The target is L-rhamnose mutarotase from Sphingopyxis.

Target sequence: MRARAVYLLDLRDADLAQEYADWHRPGRVPPAVLSDIRTAGIVGMEIFHSGNRLAMVVETREDGNLNCLRPGPETRAWEACMDAYQQPLSGAPMAVKWQPTNCIFNLSDHEN

Starting minibinder sequence: SSEEEDRRINEVAKRIIEDEEYAEEIIEDLGLSEEEAEVLREFYYLMRDRGVPISFAFIFMSSEALDILLDIFLRVINR

Co-folded model of the target and the binder:
Amino acid sequence: MRARAVYLLDLRDADLAQEYADWHRPGRVPPAVLSDIRTAGIVGMEIFHSGNRLAMVVETREDGNLNCLRPGPETRAWEACMDAYQQPLSGAPMAVKWQPTNCIFNLSDHEN
Amino acid sequence: SSEEEDRRINEVAKRIIEDEEYAEEIIEDLGLSEEEAEVLREFYYLMRDRGVPISFAFIFMSSEALDILLDIFLRVINR
């Protein structure tokens, strides 16, 4: 069983969208970053944008949560690089980068 | 070891989520600044109330906040 969630974040400027996307092309993301993501129990991750708004769709293993809070140094460097492109949503708490969302409709909940 | 340290950090994180008073005990015991306390409380809120998995903190928290959080946890396990 996989859980799916959607998170929101902005780019500082819509003009950064192509450069940001280029960082995420195959071969550009350090293998250690990908390994840390998978170790966190993530089995699917997609990032979409419209203008400066990013939406990240994450799928996780139900039983794969390893509860590891501390990423490797390559991941810390990667996230620091990404900080230059990203802007937390207006009103987000100071500690939050990717804002969690609430699912308000799932068609499967309406079967029978 | 680094693996043992990670295990102990994870135990602190789980206890913060499971025991409503533990985060406030840490704030008092370590004399955390308002900024540090805000980070710890937001961690608690995200994980417990919004259901964000603990293992995702390095993705969803700002880099500065994660540094603060991990420093707090290291201080807890080393006191």
């Amino acid at each position: 069983m996989r859980a799916r969630a959607v998170y929101l974040l902005d780019l500082r400027d819509a003009d950064l969208a192509q450069e940001y996307a280029d960082w995420h092309r195959p071969g550009r993301v350090p293998p250690a970053v990908l390994s840390d993501i998978r170790t966190a129990g993530i089995v699917g991750m997609e990032i979409f944008h419209s203008g400066n708004r990013l939406a990240m769709v994450v799928e996780t293993r139900e039983d794969g949560n390893l509860n590891c809070l501390r990423p490797g140094p390559e991941t810390r460097a990667w996230e620091a690089c990404m900080d230059a492109y990203q802007q937390p949503l207006s009103g987000a708490p100071m500690a939050v980068k990717w804002q969690p969302t609430n699912c308000i409709f799932n068609l499967s909940d309406h079967e029978n | 070891s680094s693996e043992e340290e990670d295990r102990r950090i994870n135990e602190v994180a789980k206890r913060i989520i499971e025991d409503e008073e533990y985060a406030e005990e840490i704030i008092e015991d370590l004399g955390l600044s308002e900024e540090e306390a805000e980070v710890l409380r937001e961690f608690y809120y995200l994980m417990r109330d919004r259901g964000v998995p603990i293992s995702f903190a390095f993705i969803f928290m700002s880099s500065e906040a994660l540094d603060i959080l991990l420093d707090i946890f290291l201080r807890v396990i080393n006191r």

All structures and binding effects here are computational predictions, with no experimental measurements behind them.

The first trial puts aspartate in place of the binder's Phe58, giving a far weaker predicted binder than the reference, meaning the best design so far and at present the starting one. From helix 4, the phenylalanine rests against target Asp36, Ala40, Pro71 and Thr75, whereas aspartate reaches only Pro71. A likely cause is the cost of placing a negative charge in a partly nonpolar site near target Asp36. The substitution is dropped.

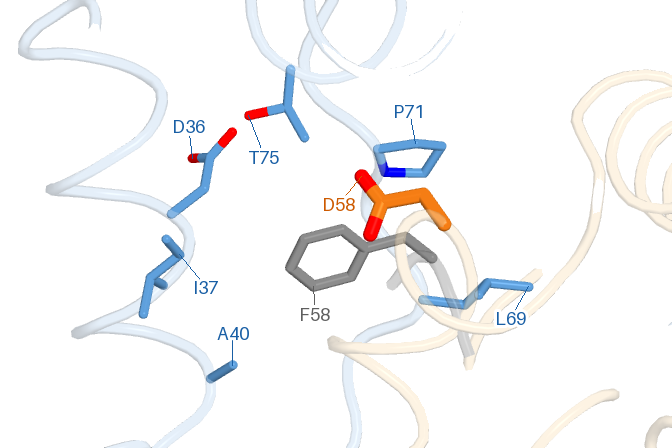
Aspartate (orange) in place of binder Phe58 (gray), with target residues including Asp36, Ala40, Pro71 and Thr75 in blue. Only one of the repeated predictions is pictured each time, with dashes for its possible hydrogen bonds; some don't hold up in repeat predictions, and the text doesn't count them.

Modeled next are glutamine in place of Asn10 and glutamate in place of Phe60, and together they appear to impair binding. Glutamine trades a hydrogen bond to the target's Leu69 backbone for one to its Asn67. Glutamate keeps the backbone pairing with target Lys97 and Trp98 and hydrogen-bonds to Tyr7, but loses the ring's packing against Met56 and Trp98. Either substitution could be responsible, and neither is kept.

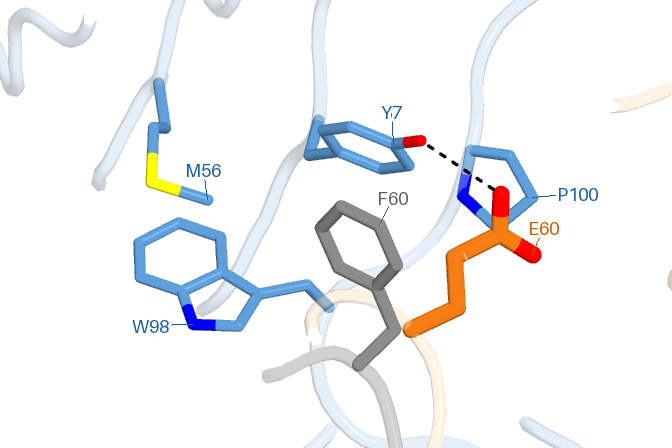
Glutamate in place of binder Phe60, with target Tyr7, Met56, Trp98 and Pro100.

With aspartate in place of Asn10, the binder is expected to match the reference in affinity. This helix 1 residue retains both its contact with target Asn67 and its hydrogen bond to the Leu69 backbone, and now also meets Cys68. The similar shape probably lets aspartate do the same job. The reference stays as it is.

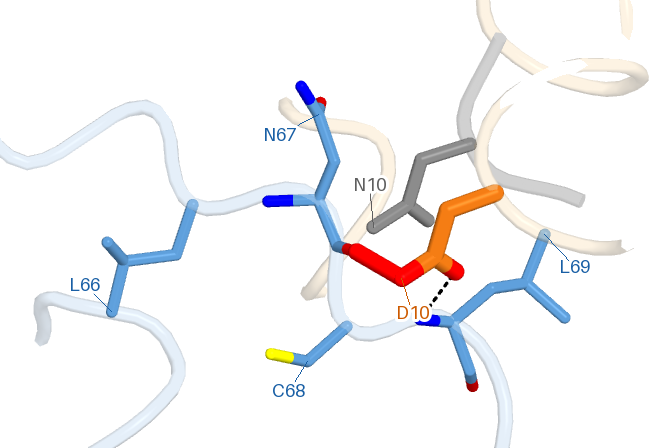
Aspartate in place of binder Asn10, with target Asn67, Cys68 and Leu69.

A variant with tyrosine in place of Glu5 and valine in place of Phe58 seems, in the model, to bind less strongly than the reference. Tyrosine gives up the salt bridge to target Arg70 and finds no lasting partner. Valine still touches target Pro71 and Thr75 but not Asp36 or Ala40. The lost salt bridge may matter, as may valine's poor fit to a helix, but the trial cannot separate them. Both substitutions are discarded.

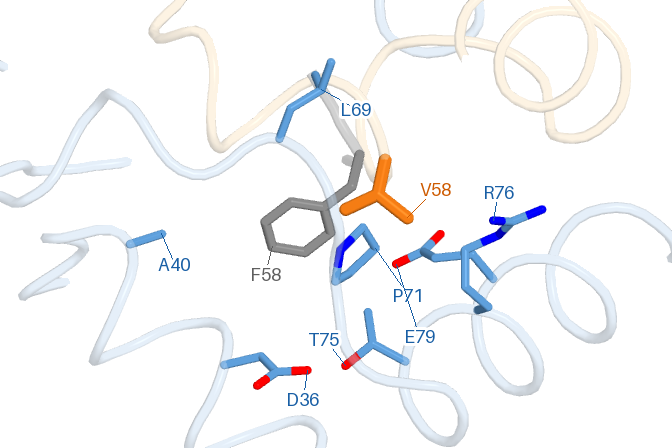
Valine in place of binder Phe58, with target Asp36, Ala40, Pro71 and Thr75.

Per the model, phenylalanine in place of Ser63 probably lowers affinity. The serine, at the start of helix 5, hydrogen-bonds to target Asp83, while the ring lies against target Arg76 and Glu79. Packing among these charged side chains is apparently a poor exchange for the polar bond, and serine stays.

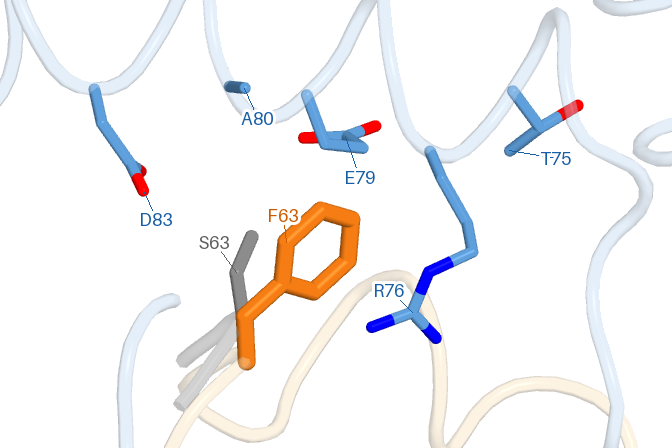
Phenylalanine in place of binder Ser63, with target Arg76, Glu79 and Asp83.

As a variant of the reference, the design with glycine in place of Ser55 is predicted to be an equally effective binder. In helix 4, the serine touches target Ala40 and Asn67 and hydrogen-bonds to the Ala40 backbone. Glycine instead forms a main-chain hydrogen bond with target Asn65, which may offset the loss. The reference is unchanged.

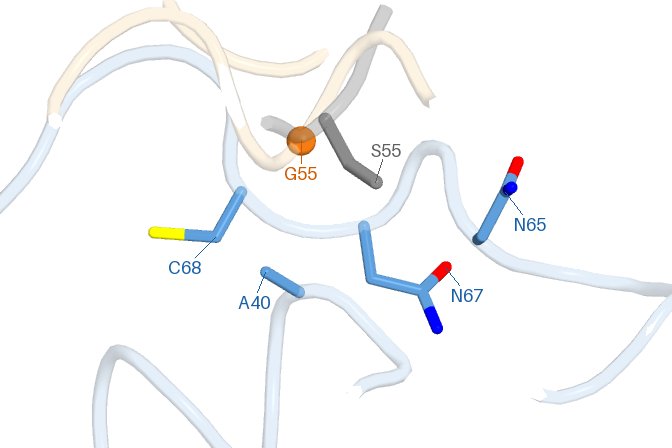
Glycine in place of binder Ser55, with target Ala40, Asn65 and Asn67.

The next trial models glutamine in place of Arg50 with leucine in place of Phe58, and the pair appears to weaken binding. Glutamine remains against target Pro100 but no longer hydrogen-bonds to its backbone. Of the phenylalanine's target partners, leucine retains only Pro71. The loss cannot be assigned to either substitution alone, and the pair is set aside.

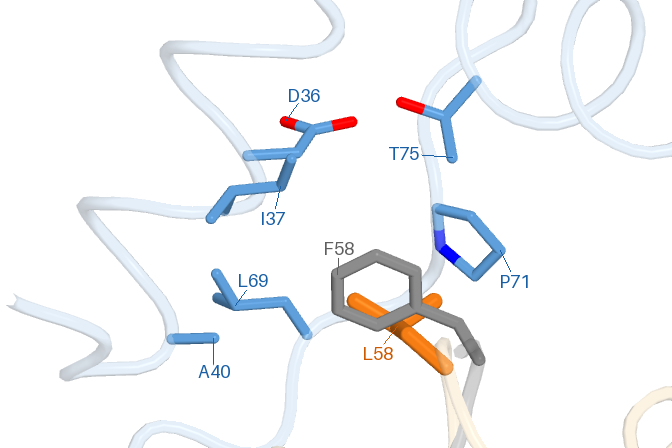
Leucine in place of binder Phe58, with target Asp36, Ala40, Pro71 and Thr75.

With arginine in place of Glu35, computed affinity is on a par with the reference. The helix 3 glutamate leans on target Met94, while arginine only grazes Met94 and Ala95. Tolerance of a charge reversal suggests that this position contributes little. The substitution is not carried forward.

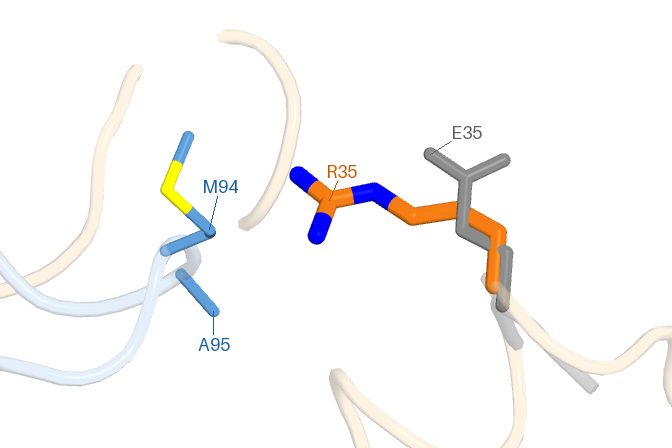
Arginine in place of binder Glu35, with target Met94 and Ala95.

It seems from the prediction that the variant with arginine in place of Ile54 binds about as strongly as the reference. The contact made by this helix 4 residue shifts from target Leu69 to Leu66 in the same loop. Arginine's long aliphatic stem may supply comparable packing, and the reference keeps its isoleucine.

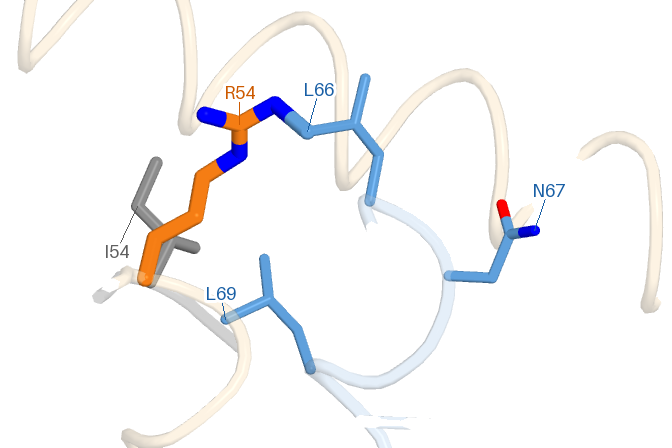
Arginine in place of binder Ile54, with target Leu66, Asn67 and Leu69.

According to the model, tyrosine in place of Phe43 together with leucine in place of Ser55 probably reduces affinity. Neither aromatic residue at binder position 43 makes sustained contact with the target. Leucine spreads over target Ala40, Asn65, Leu66 and Asn67 but forfeits the hydrogen bond to the Ala40 backbone. Since glycine also lacks that bond and is tolerated, leucine's bulk or an effect of tyrosine within the binder is the likelier cause. Neither is retained.

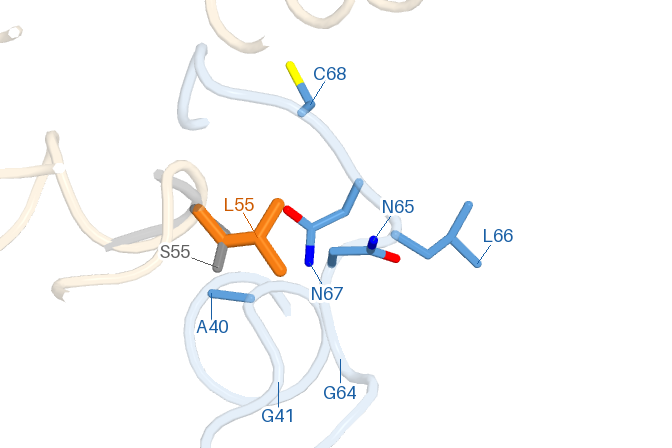
Leucine in place of binder Ser55, with target Ala40, Asn65, Leu66 and Asn67.

Tryptophan in place of Phe58 yields a binder predicted to be as effective as the reference. The larger ring keeps target Asp36, Pro71 and Thr75, adds Ile37 and Glu79, and leaves Ala40. The site appears to have room for it without rewarding the extra surface, so phenylalanine remains.

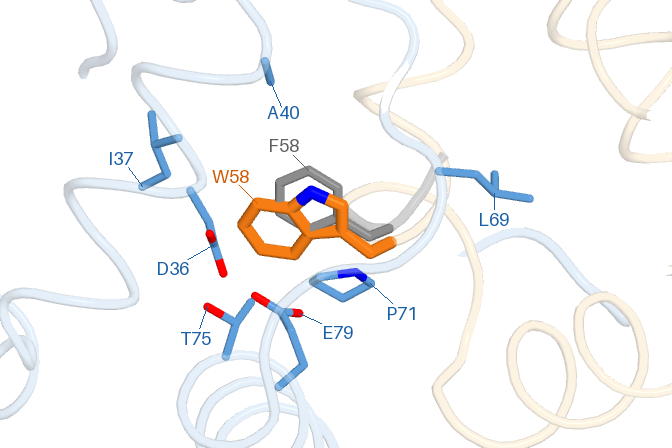
Tryptophan in place of binder Phe58, with target Asp36, Ile37, Pro71, Thr75 and Glu79.

Modeled in this trial is leucine in place of Phe56, which appears to leave binding unaffected. The helix 4 ring sits among target Ala40, Ile42, Val58 and Thr60, and leucine holds on to Ile42 and Thr60. A smaller hydrophobic side chain seems sufficient here, though it does not displace the reference.

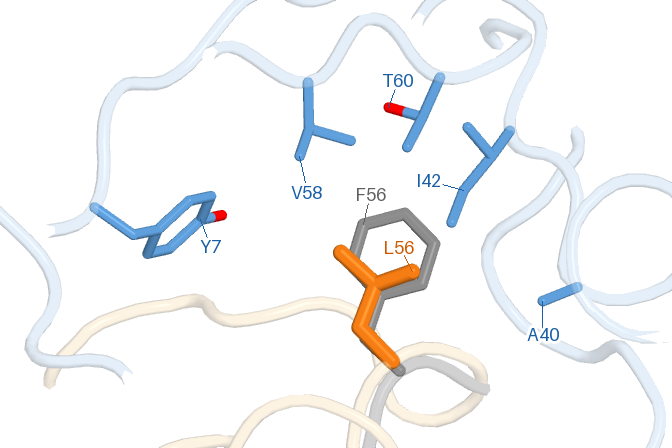
Leucine in place of binder Phe56, with target Ala40, Ile42, Val58 and Thr60.

With alanine in place of Phe58, the binder shows predicted parity with the reference and is not adopted. Alanine touches only target Pro71, while nearby binder Ser55 moves its hydrogen bond from the backbone of target Ala40 to that of Leu66. Aspartate has the same limited contact and fares far worse, which points to the nature of that side chain more than to the missing ring. Lost ring packing alone is likewise unlikely to explain the trials containing valine or leucine here.

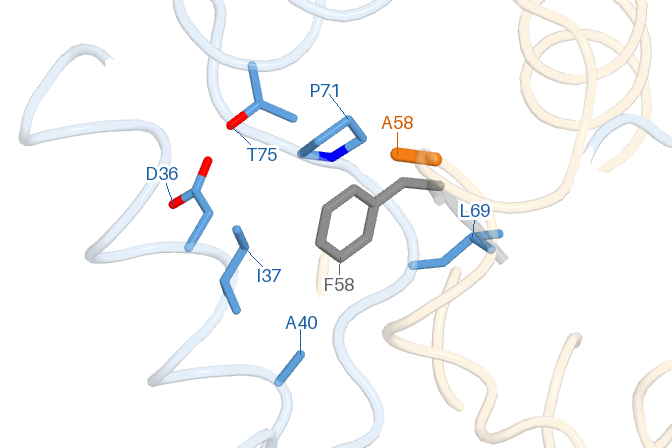
Alanine in place of binder Phe58, with target Asp36, Ala40, Pro71 and Thr75.

The variant with arginine in place of Asp6 seems, as modeled, to bind less strongly than the reference. The salt bridge from this helix 1 position to target Arg70 disappears, and the new side chain settles against target Cys68. Binder Glu5 also stops packing against Arg70. Turning an attractive charge pair into a repulsive one plausibly explains the loss, and aspartate stays.

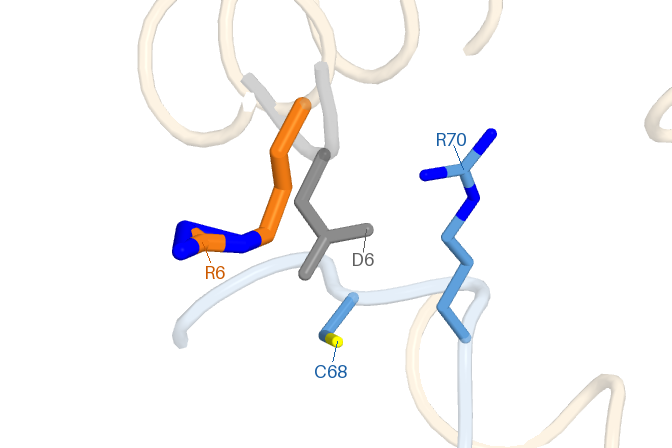
Arginine in place of binder Asp6, with target Cys68 and Arg70.

Per the model, aspartate in place of Glu42 probably boosts affinity. The helix 3 glutamate lies against target Pro93, Ala95 and Val96. Aspartate lets go of Val96 but hydrogen-bonds to the backbone of Met94 and Ala95, suggesting that the shorter side chain positions its carboxylate better for this loop. Elsewhere, binder Tyr45 gains contact with target Pro93, while hydrogen bonds from binder Phe60 to target Trp98 and from binder Ser63 to target Asp83 lapse. This design becomes the reference.

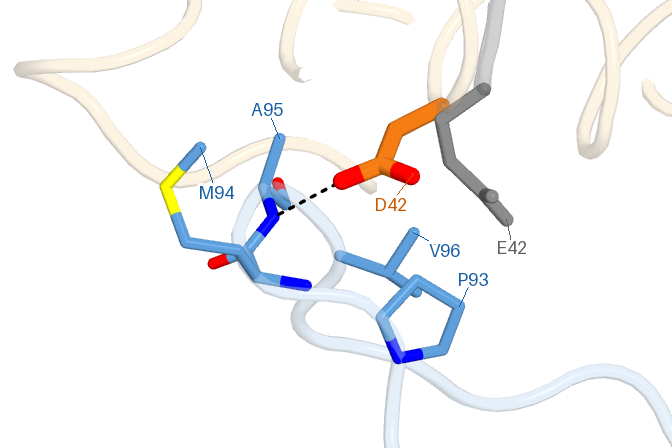
Aspartate in place of binder Glu42, with target Pro93, Met94, Ala95 and Val96.

Built on that reference, the variant with lysine in place of Ser62 is a stronger predicted binder. This loop position, between helices 4 and 5, keeps its backbone pairing with target Ala95. Lysine exchanges packing against target Lys97 for packing against Ala95 and adds a hydrogen bond to the Met94 backbone. The gain may come from a firmer hold on the loop that binder Asp42 already engages. Lys62 joins Asp42 in the reference.

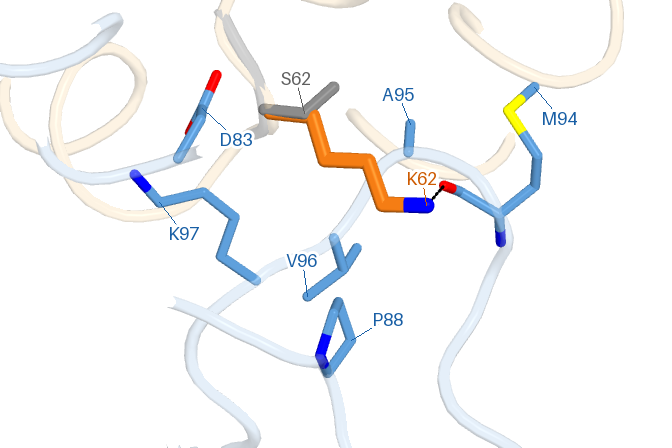
Lysine in place of binder Ser62, with target Pro88, Met94, Ala95 and Lys97.

Valine in place of Phe60 is modeled together with phenylalanine in place of the binder's Leu66, and the pair appears to enhance binding. Valine loses target Met56 but stays against Tyr7 and Trp98, and its backbone pairs with Trp98 as well as Lys97. In helix 5, where leucine touches only target Arg76, phenylalanine also covers Leu69 and Pro71. Binder Tyr45 and Arg50 gain hydrogen bonds to target Gln99 and the Pro100 backbone, respectively. Better backbone pairing, broader nonpolar packing or both could account for the result, and both substitutions enter the reference.

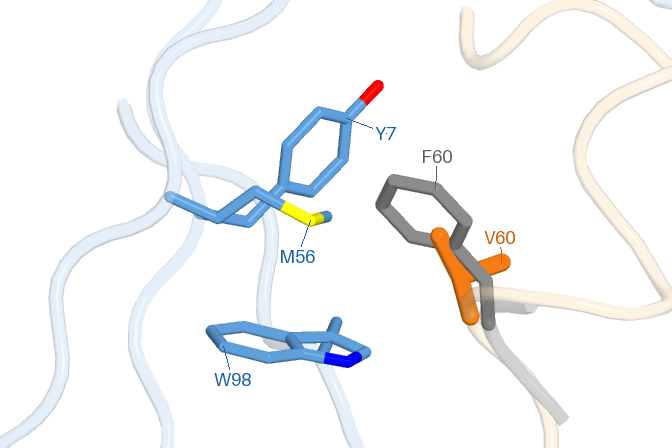
Valine in place of binder Phe60, with target Tyr7, Met56 and Trp98.

With tryptophan in place of Tyr45, the binder is expected to show about the same affinity as the reference. Both rings reach from helix 3 to target Pro93 and Val96. Tryptophan adds contact with target Pro100 but loses the hydrogen bond to Gln99, and binder Arg50 loses its bond to the Pro100 backbone. The added packing and lost bonds may roughly cancel, and tyrosine stays.

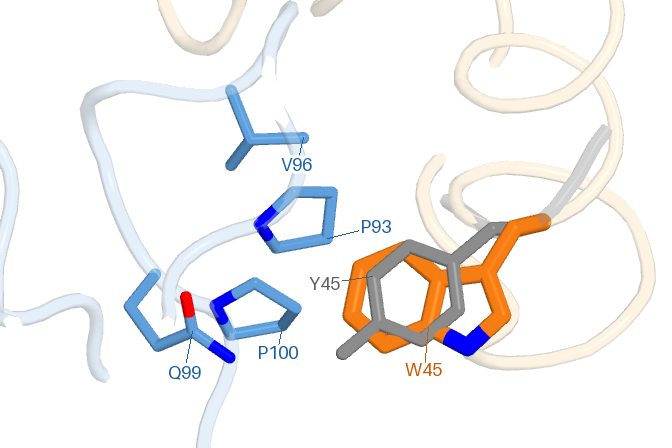
Tryptophan in place of binder Tyr45, with target Pro93, Val96, Gln99 and Pro100.

The best design overall carries aspartate in place of Glu42, valine in place of Phe60, lysine in place of Ser62 and phenylalanine in place of Leu66. It is predicted to bind far better than the starting design, and its interface is modeled with confidence.

Final sequence: SSEEEDRRINEVAKRIIEDEEYAEEIIEDLGLSEEEAEVLRDFYYLMRDRGVPISFAFIVMKSEAFDILLDIFLRVINR

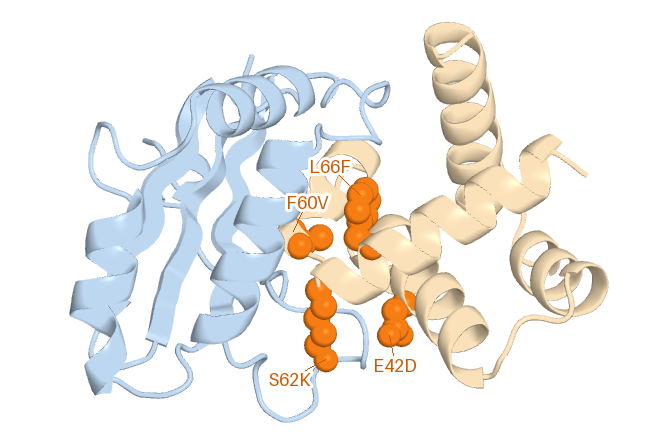
The whole final complex, with the target in pale blue, the binder in pale orange and the side chains that differ from the start as orange spheres.

The predictions favor a binder that hydrogen-bonds to the target's backbone from Met94 to Pro100. On the binder, that means aspartate at 42, lysine at 62 and main-chain pairing at 60 and 62, with Arg50 reaching the far end of the stretch and an aromatic ring at 45 lying alongside. Valine at 60 and phenylalanine at 66 are favored as a pair, the former against target Tyr7 and Trp98 and the latter across target Leu69, Pro71 and Arg76. Target Arg70 is best met by acidic side chains, most clearly at binder position 6 and possibly at 5, while a small polar residue suits position 63 near target Asp83.

Binder positions 35 and 54 tolerate arginine, 10 accepts aspartate, 55 accepts glycine and 56 accepts leucine, all without predicted gain. Position 58 takes either alanine or tryptophan, so its extensive contacts overstate the need for a ring. The substitutions to avoid are aspartate at 58 above all, then arginine at 6 and phenylalanine at 63. Glutamate at 60, leucine at 55 and valine or leucine at 58 also deserve caution, although each lowers predicted affinity in a trial that includes another substitution.